Interviewer: The target is bacterial small ribosomal subunit protein bS16: MVRIRLRRVGKKGQPTYRIVVVDSRNPRDGAYLDTVGFYNPRTDPPFIQVDGEKAKAWLQRGAQPSPAVAHILRKLGIGETGNRHEGPH

The starting minibinder is: DEEEKERLLESIEYLVVVMFDLLIGAPKELIIDSLKEVLKLAKEIGNEKMIKYTYKLLGLVAKLMEGEDKDIKKEIMKQAEKFIDYIQELIDQ

Structure prediction before any mutation:
């Protein structure tokens, strides 16, 4: 129902990305429910910010991250909880 | 159509993962796995330019695996950004 996705927001020469929460019933350019992160690969060193508390809250509400977002959150240590509907296995 | 646009958006997401993993020093096998997903999407879309970009990135990553090289890392980042720009142009049509 609710998804967490990457969206490109930068223009040519300014490639920046946001990690956004959207309603799956309107997944195209639907209104963002929230923004949980920001990524700028152009900085040296590269810059990434994710609001871990906000991201965890959305995940606990059952928001489904895209495979790419799930990968990034896992690498940052966000979203490892015991909230699975089947329990810890 | 809407399915193709979703595949284009998904391709951008995997390319961002490639750039992210390269910058944090993730195992190059994970970067290759992400590029394989982009290749699969490019073939499903049937876009030869996307396929060409993906093979170029795969070749650069393979070369990086033979020896760390900051120039090769910079080239991968540059090509991934160009690829994303191209995909965004397709979405914006």
């Amino acid at each position: 129902m609710v998804r967490i996705r990457l969206r490109r927001v930068g223009k040519k020469g300014q490639p920046t990305y946001r990690i956004v929460v959207v309603d799956s019933r309107n997944p195209r350019d639907g209104a963002y429910l929230d923004t949980v992160g920001f990524y700028n690969p152009r900085t040296d060193p590269p810059f990434i910010q994710v609001d871990g508390e906000k991201a965890k809250a959305w995940l606990q509400r059952g928001a489904q991250p895209s495979p790419a977002v799930a990968h990034i959150l896992r690498k940052l240590g966000i979203g490892e909880t015991g909230n699975r509907h089947e329990g810890p296995h | 159509d809407e399915e193709e646009k979703e595949r284009l958006l998904e391709s951008i997401e995997y390319l961002v993962v490639v750039m992210f993993d390269l910058l944090i020093g993730a195992p190059k096998e994970l970067i290759i796995d992400s590029l394989k997903e982009v290749l699969k999407l490019a073939k499903e879309i049937g876009n030869e330019k996307m396929i060409k970009y993906t093979y170029k990135l795969l070749g650069l990553v393979a070369k990086l695996m033979e020896g760390e090289d900051k120039d090769i890392k910079k080239e991968i980042m540059k090509q991934a950004e160009k690829f994303i720009d191209y995909i965004q142009e397709l979405i914006d049509q």

How does it sit on the target?

Designer: Mostly along its first helix. Binder V16 rests against target L6, Y17 and Y39, V17 against A68 and H71, and F20 among Y39, I48, I72 and K75. Binder E2 pairs with target R28, and E6 and E13 with R5. From the fourth helix, binder D85 pairs with target R8. All structures and binding effects here are computed, with no experimental measurement behind them.

Interviewer: The first step changes the binder by E6→L and L9→K. What's the predicted binding outcome?

Designer: A reduction. Binder E6 forms a salt bridge with target R5, and L9 grazes the same arginine. The variant cannot be placed reliably on the target. Removing an acid and adding a positive charge beside R5 plausibly hurts, though the two effects can't be separated.

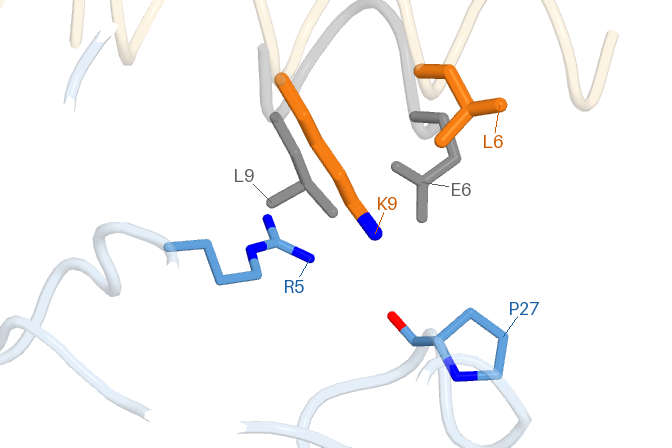
Binder E6→L and L9→K near target R5 and P27, with old side chains gray, new ones orange and target residues blue. The close-ups each come from a single predicted structure, whose polar contacts are dashed; only those that persist from model to model count as bonds in the text.

Interviewer: Is predicted binding better after K36→N, or not?

Designer: Not better; essentially unchanged. Position 36, in the binder's second helix, makes no lasting contact with the target as either lysine or asparagine. The starting design remains the current lead.

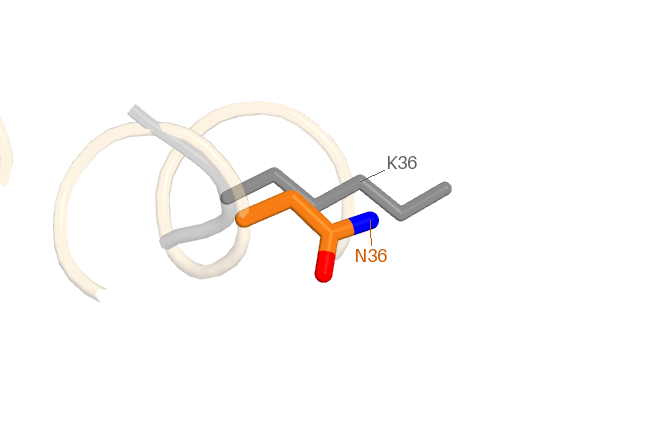
Binder K36→N, with no target residue close enough to be drawn.

Interviewer: Is V17→S with L23→M an upgrade over the current lead?

Designer: No, it's a predicted downgrade. Binder V17 lies against target A68 and H71, and L23 against P46, while the variant has no dependable binding pose. A small, polar serine may cover valine's patch poorly, but the methionine could also contribute.

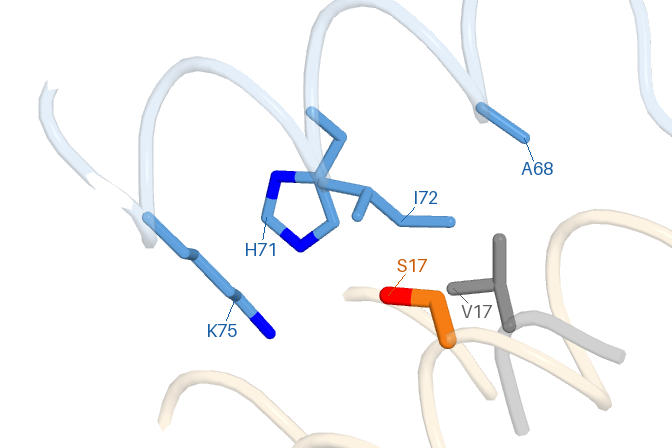
Binder V17→S beside target A68, H71, I72 and K75.

Interviewer: Is E13→G with Q88→W favourable or unfavourable for binding?

Designer: Strongly unfavourable, as modelled. Binder E13 pairs with target R5, hydrogen-bonds to S66 and touches L6 and A68, whereas Q88 only brushes R8. The variant's placement is uncertain. Glycine removes a well-connected side chain and tends to loosen helices, so I suspect it more, without clearing the tryptophan.

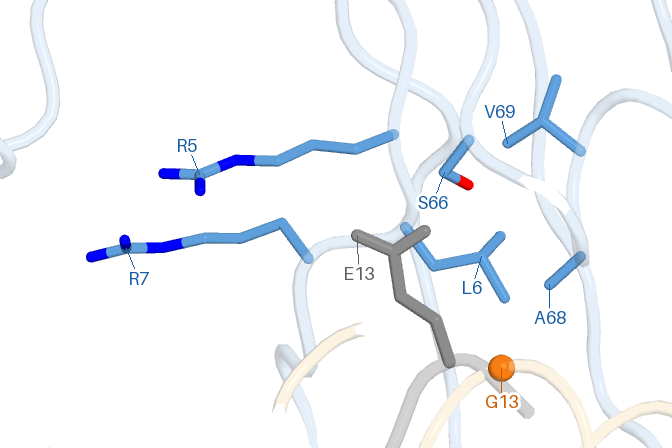
Binder E13→G among target R5, L6, R7, S66, A68 and V69.

Interviewer: How does V16→T stack up against the current lead?

Designer: Behind it in predicted binding, with no trustworthy pose. Threonine has nearly valine's shape but swaps a methyl for a hydroxyl. Target L6, Y17 and Y39 surround this position, and burying a polar group among them is probably costly.

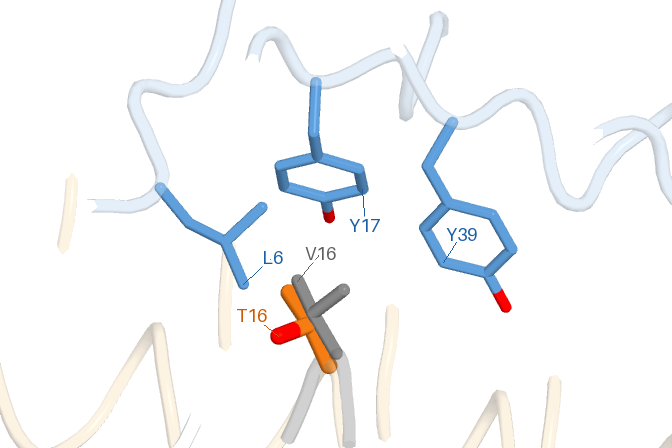
Binder V16→T beside target L6, Y17 and Y39.

Interviewer: What's the outcome when V16→T comes with I45→V?

Designer: A predicted reduction in binding, again without a reliable pose. Binder I45 sits in the second helix and has no regular target partner. Trimming it doesn't make up for the threonine facing target L6, Y17 and Y39.

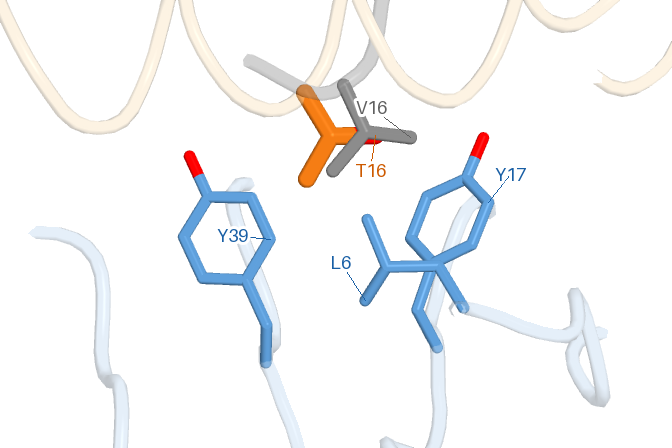
Binder V16→T, from the double mutant, with target L6, Y17 and Y39.

Interviewer: Is binding better after L23→Q, or not?

Designer: Better, yes, and by a large predicted margin. The binder's leucine simply leans on target P46. Glutamine keeps that contact, extends to P41, and hydrogen-bonds to Y39 and the backbone of P41. Its amide seems to suit a spot where polar atoms lie among rings. Binder I84 also gains contact with target Y17, and Q88 with R8. This variant becomes the current lead.

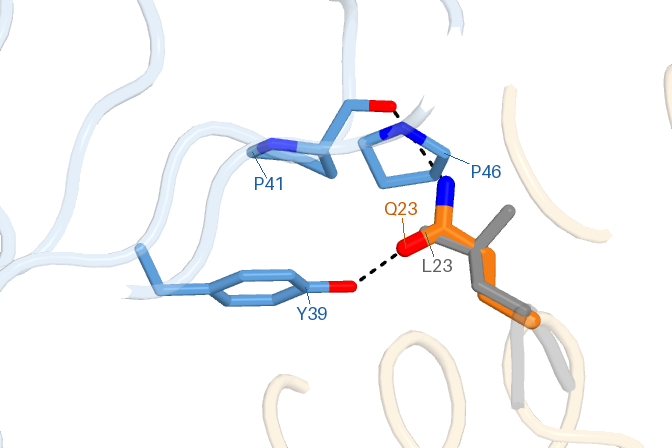
Binder L23→Q beside target Y39, P41 and P46.

Interviewer: Is A26→S with L30→D an upgrade?

Designer: Yes, it's a predicted upgrade. Binder A26, in a loop, has no consistent partner, and L30, in the second helix, only skims target H71 and K75. Now S26 hydrogen-bonds to K75, while D30 forms a salt bridge with it and touches H71. Both offer oxygens to the lysine's positive tip, so either could explain the gain. Binder E81 loses its packing against target R42, and Q88 against R8, but both mutations carry forward.

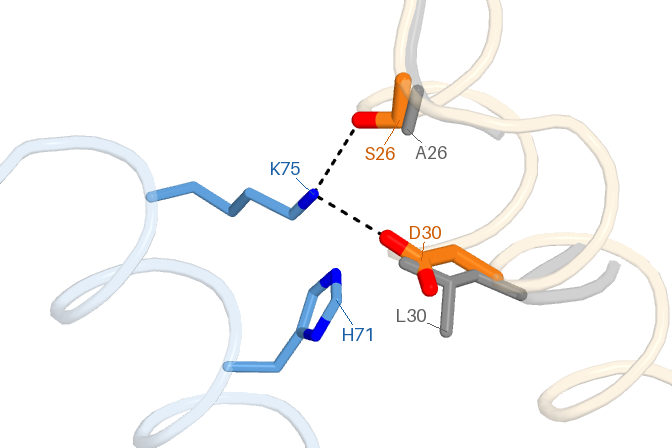
Binder A26→S and L30→D near target H71 and K75.

Interviewer: Is E13→Y favourable or unfavourable?

Designer: Unfavourable, with a large drop in predicted binding. Tyrosine keeps only the contact with target L6. It gives up the R5 salt bridge, the hydrogen bonds to S66 and the L6 backbone, and the contact with A68. Binder E6 loses its bridge to R5 too. A bulky, neutral ring apparently can't replace the carboxylate in this network.

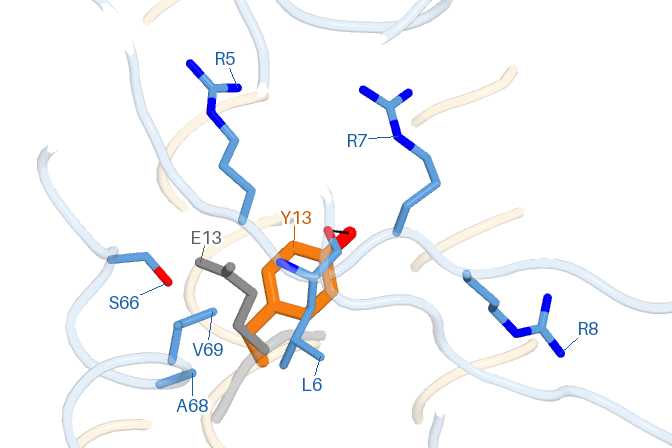
Binder E13→Y among target R5, L6, R7, R8, S66, A68 and V69.

Interviewer: How does Q23→M with K70→E compare with the current lead?

Designer: It falls behind in the predictions. Methionine nestles against target Y39, P46 and I48 but lacks glutamine's hydrogen bonds, and binder F20 loses its packing with Y39. Binder position 70 stays clear of the target either way, so the missing amide is the likelier cause.

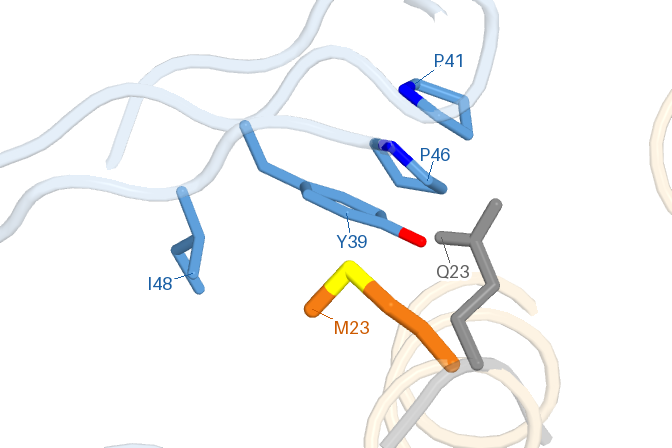
Binder Q23→M with target Y39, P41, P46 and I48.

Interviewer: What's the binding outcome of D30→E with E81→T?

Designer: A predicted reduction. Binder E30 still pairs with target K75 but no longer touches H71. In the fourth helix, T81 keeps the contact with target P15 and adds G13, yet cannot form glutamate's salt bridge with R42. Binder E13 also loses its bridge to R5. Weaker charge pairing may be responsible, though I can't pin it on either mutation.

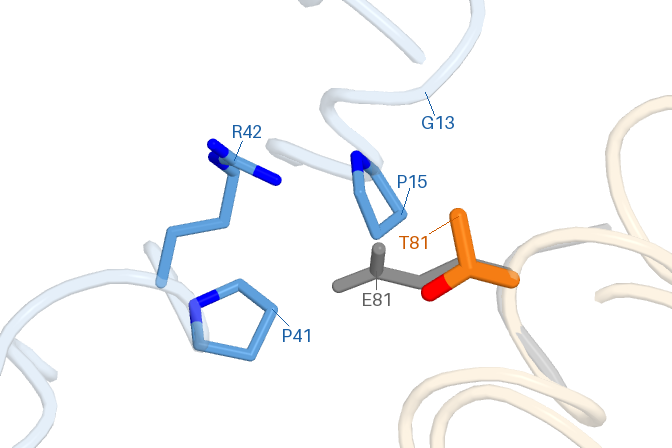
Binder E81→T near target G13, P15, P41 and R42.

Interviewer: Is binding better after V16→P with Q23→F?

Designer: No, it's predicted to be far worse. Binder P16 still meets target Y17 and Y39 but loses L6, and proline tends to kink a helix. F23 lies against target P45 and P46, without the hydrogen bonds to Y39 and P41. Either change could do harm.

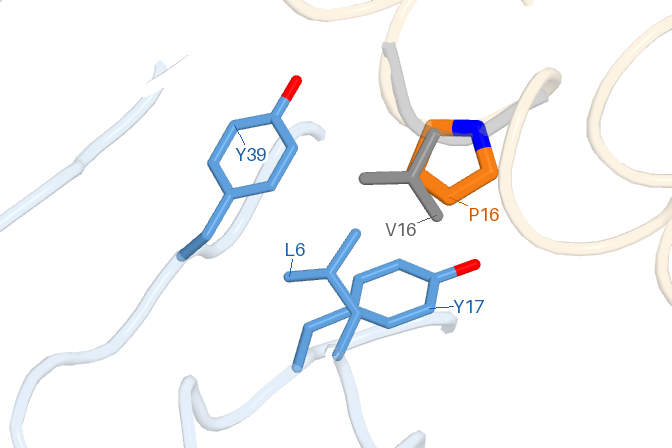
Binder V16→P beside target L6, Y17 and Y39.

Interviewer: Is K5→D with A80→W an upgrade over the current lead?

Designer: Yes, the predictions make it an upgrade. Binder K5 pairs with target D29, whereas aspartate switches to neighbouring R28, lying against it and forming a salt bridge. Binder A80 has no stable contact, but tryptophan reaches target P15 and P41, and proline rings suit a broad aromatic face. Binder L9 also gains contact with target R28, I12 with Y17, and M77 with P41. The two mutations share the credit and join the current lead.

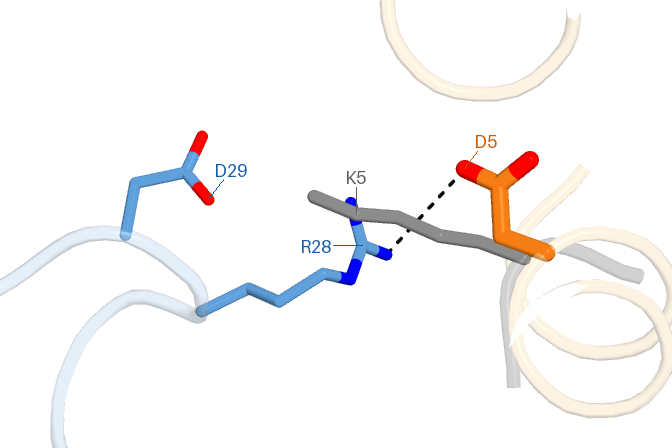
Binder K5→D beside target R28 and D29.

Interviewer: Is Q23→L with D30→L favourable or unfavourable?

Designer: Very unfavourable for predicted binding. Both positions revert to their starting leucines. Binder L23 touches only target P46, without the hydrogen bonds to Y39 and P41, and L30 hardly reaches K75, so that salt bridge goes. The result fits the earlier gain from glutamine alone, though the aspartate's share is unresolved.

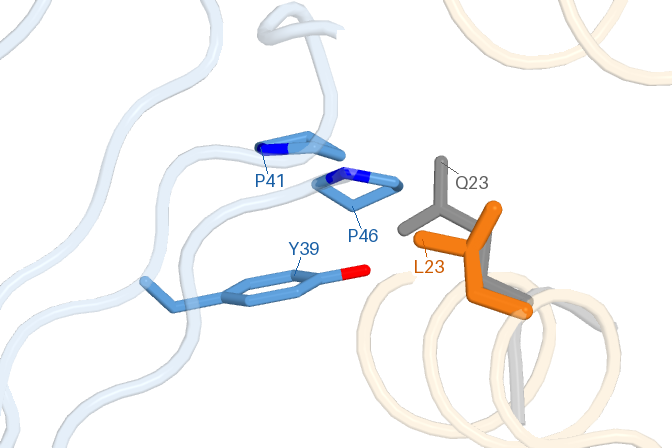
Binder Q23→L beside target Y39, P41 and P46.

Interviewer: How does L9→E with I87→A stack up?

Designer: Roughly level in predicted binding. Binder position 9 trades leucine's contact with target R28 for a glancing approach to R5. Position 87, in the fourth helix, doesn't engage the target with either side chain. The current lead stays.

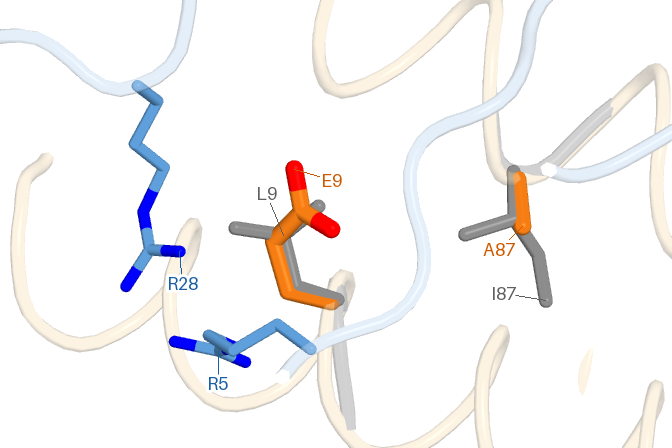
Binder L9→E and I87→A, with target R5 and R28.

Interviewer: And what's the outcome of L9→E alone?

Designer: A reduction in predicted binding. Binder E9 leaves target R28 and forms a salt bridge with R5, while E6 and E13 lose theirs. The new acid may be competing for an arginine that already has partners. The contacts don't explain why adding I87→A evens things out.

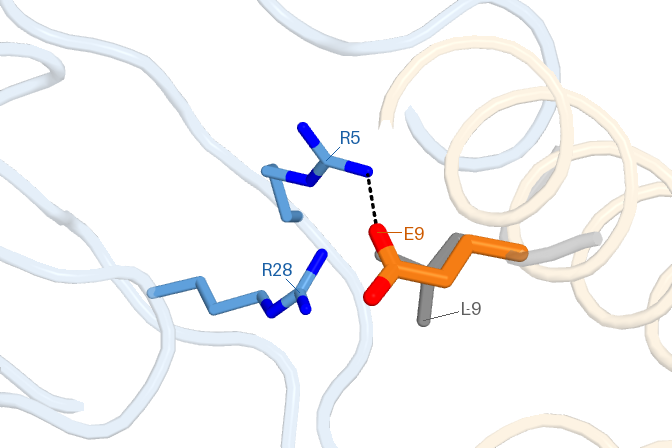
Binder L9→E alone, with target R5 and R28.

Interviewer: Which design comes out best overall?

Designer: The one carrying K5→D, L23→Q, A26→S, L30→D and A80→W. It is predicted to bind far better than the start, with a confidently modelled interface. Its sequence is: DEEEDERLLESIEYLVVVMFDLQIGSPKEDIIDSLKEVLKLAKEIGNEKMIKYTYKLLGLVAKLMEGEDKDIKKEIMKQWEKFIDYIQELIDQ

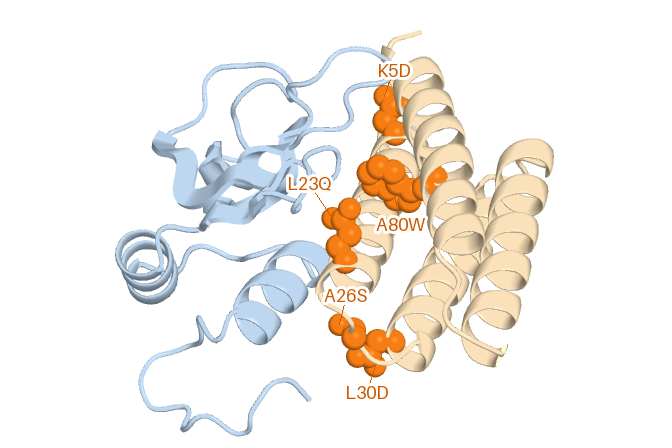
The final complex, with the target pale blue, the binder pale orange and side chains that differ from the start as orange spheres.

Interviewer: So what does this target want from a binder?

Designer: The predictions favour a helix with a nonpolar centre and well-placed polar groups around it. Binder V16, V17 and F20 cover the surface running from target L6, Y17 and Y39 to A68 and I72. The clearest polar preferences are glutamate at binder position 13, for target R5 and S66, and glutamine at 23, for Y39 and the P41 backbone.

Around the edge, the favoured design meets the target's positive charges with binder D5 at R28, E6 at R5, S26 and D30 at K75, E81 at R42 and D85 at R8. Binder W80 covers target P15 and P41. These choices rest on paired mutations or modelled contacts, so each is less certain individually.

The predictions argue against a polar side chain or proline at binder position 16, losing the carboxylate at 13, and a hydrophobic replacement at 23. They also give no reward for crowding another acid beside target R5: a new salt bridge seems of little use when it displaces existing ones.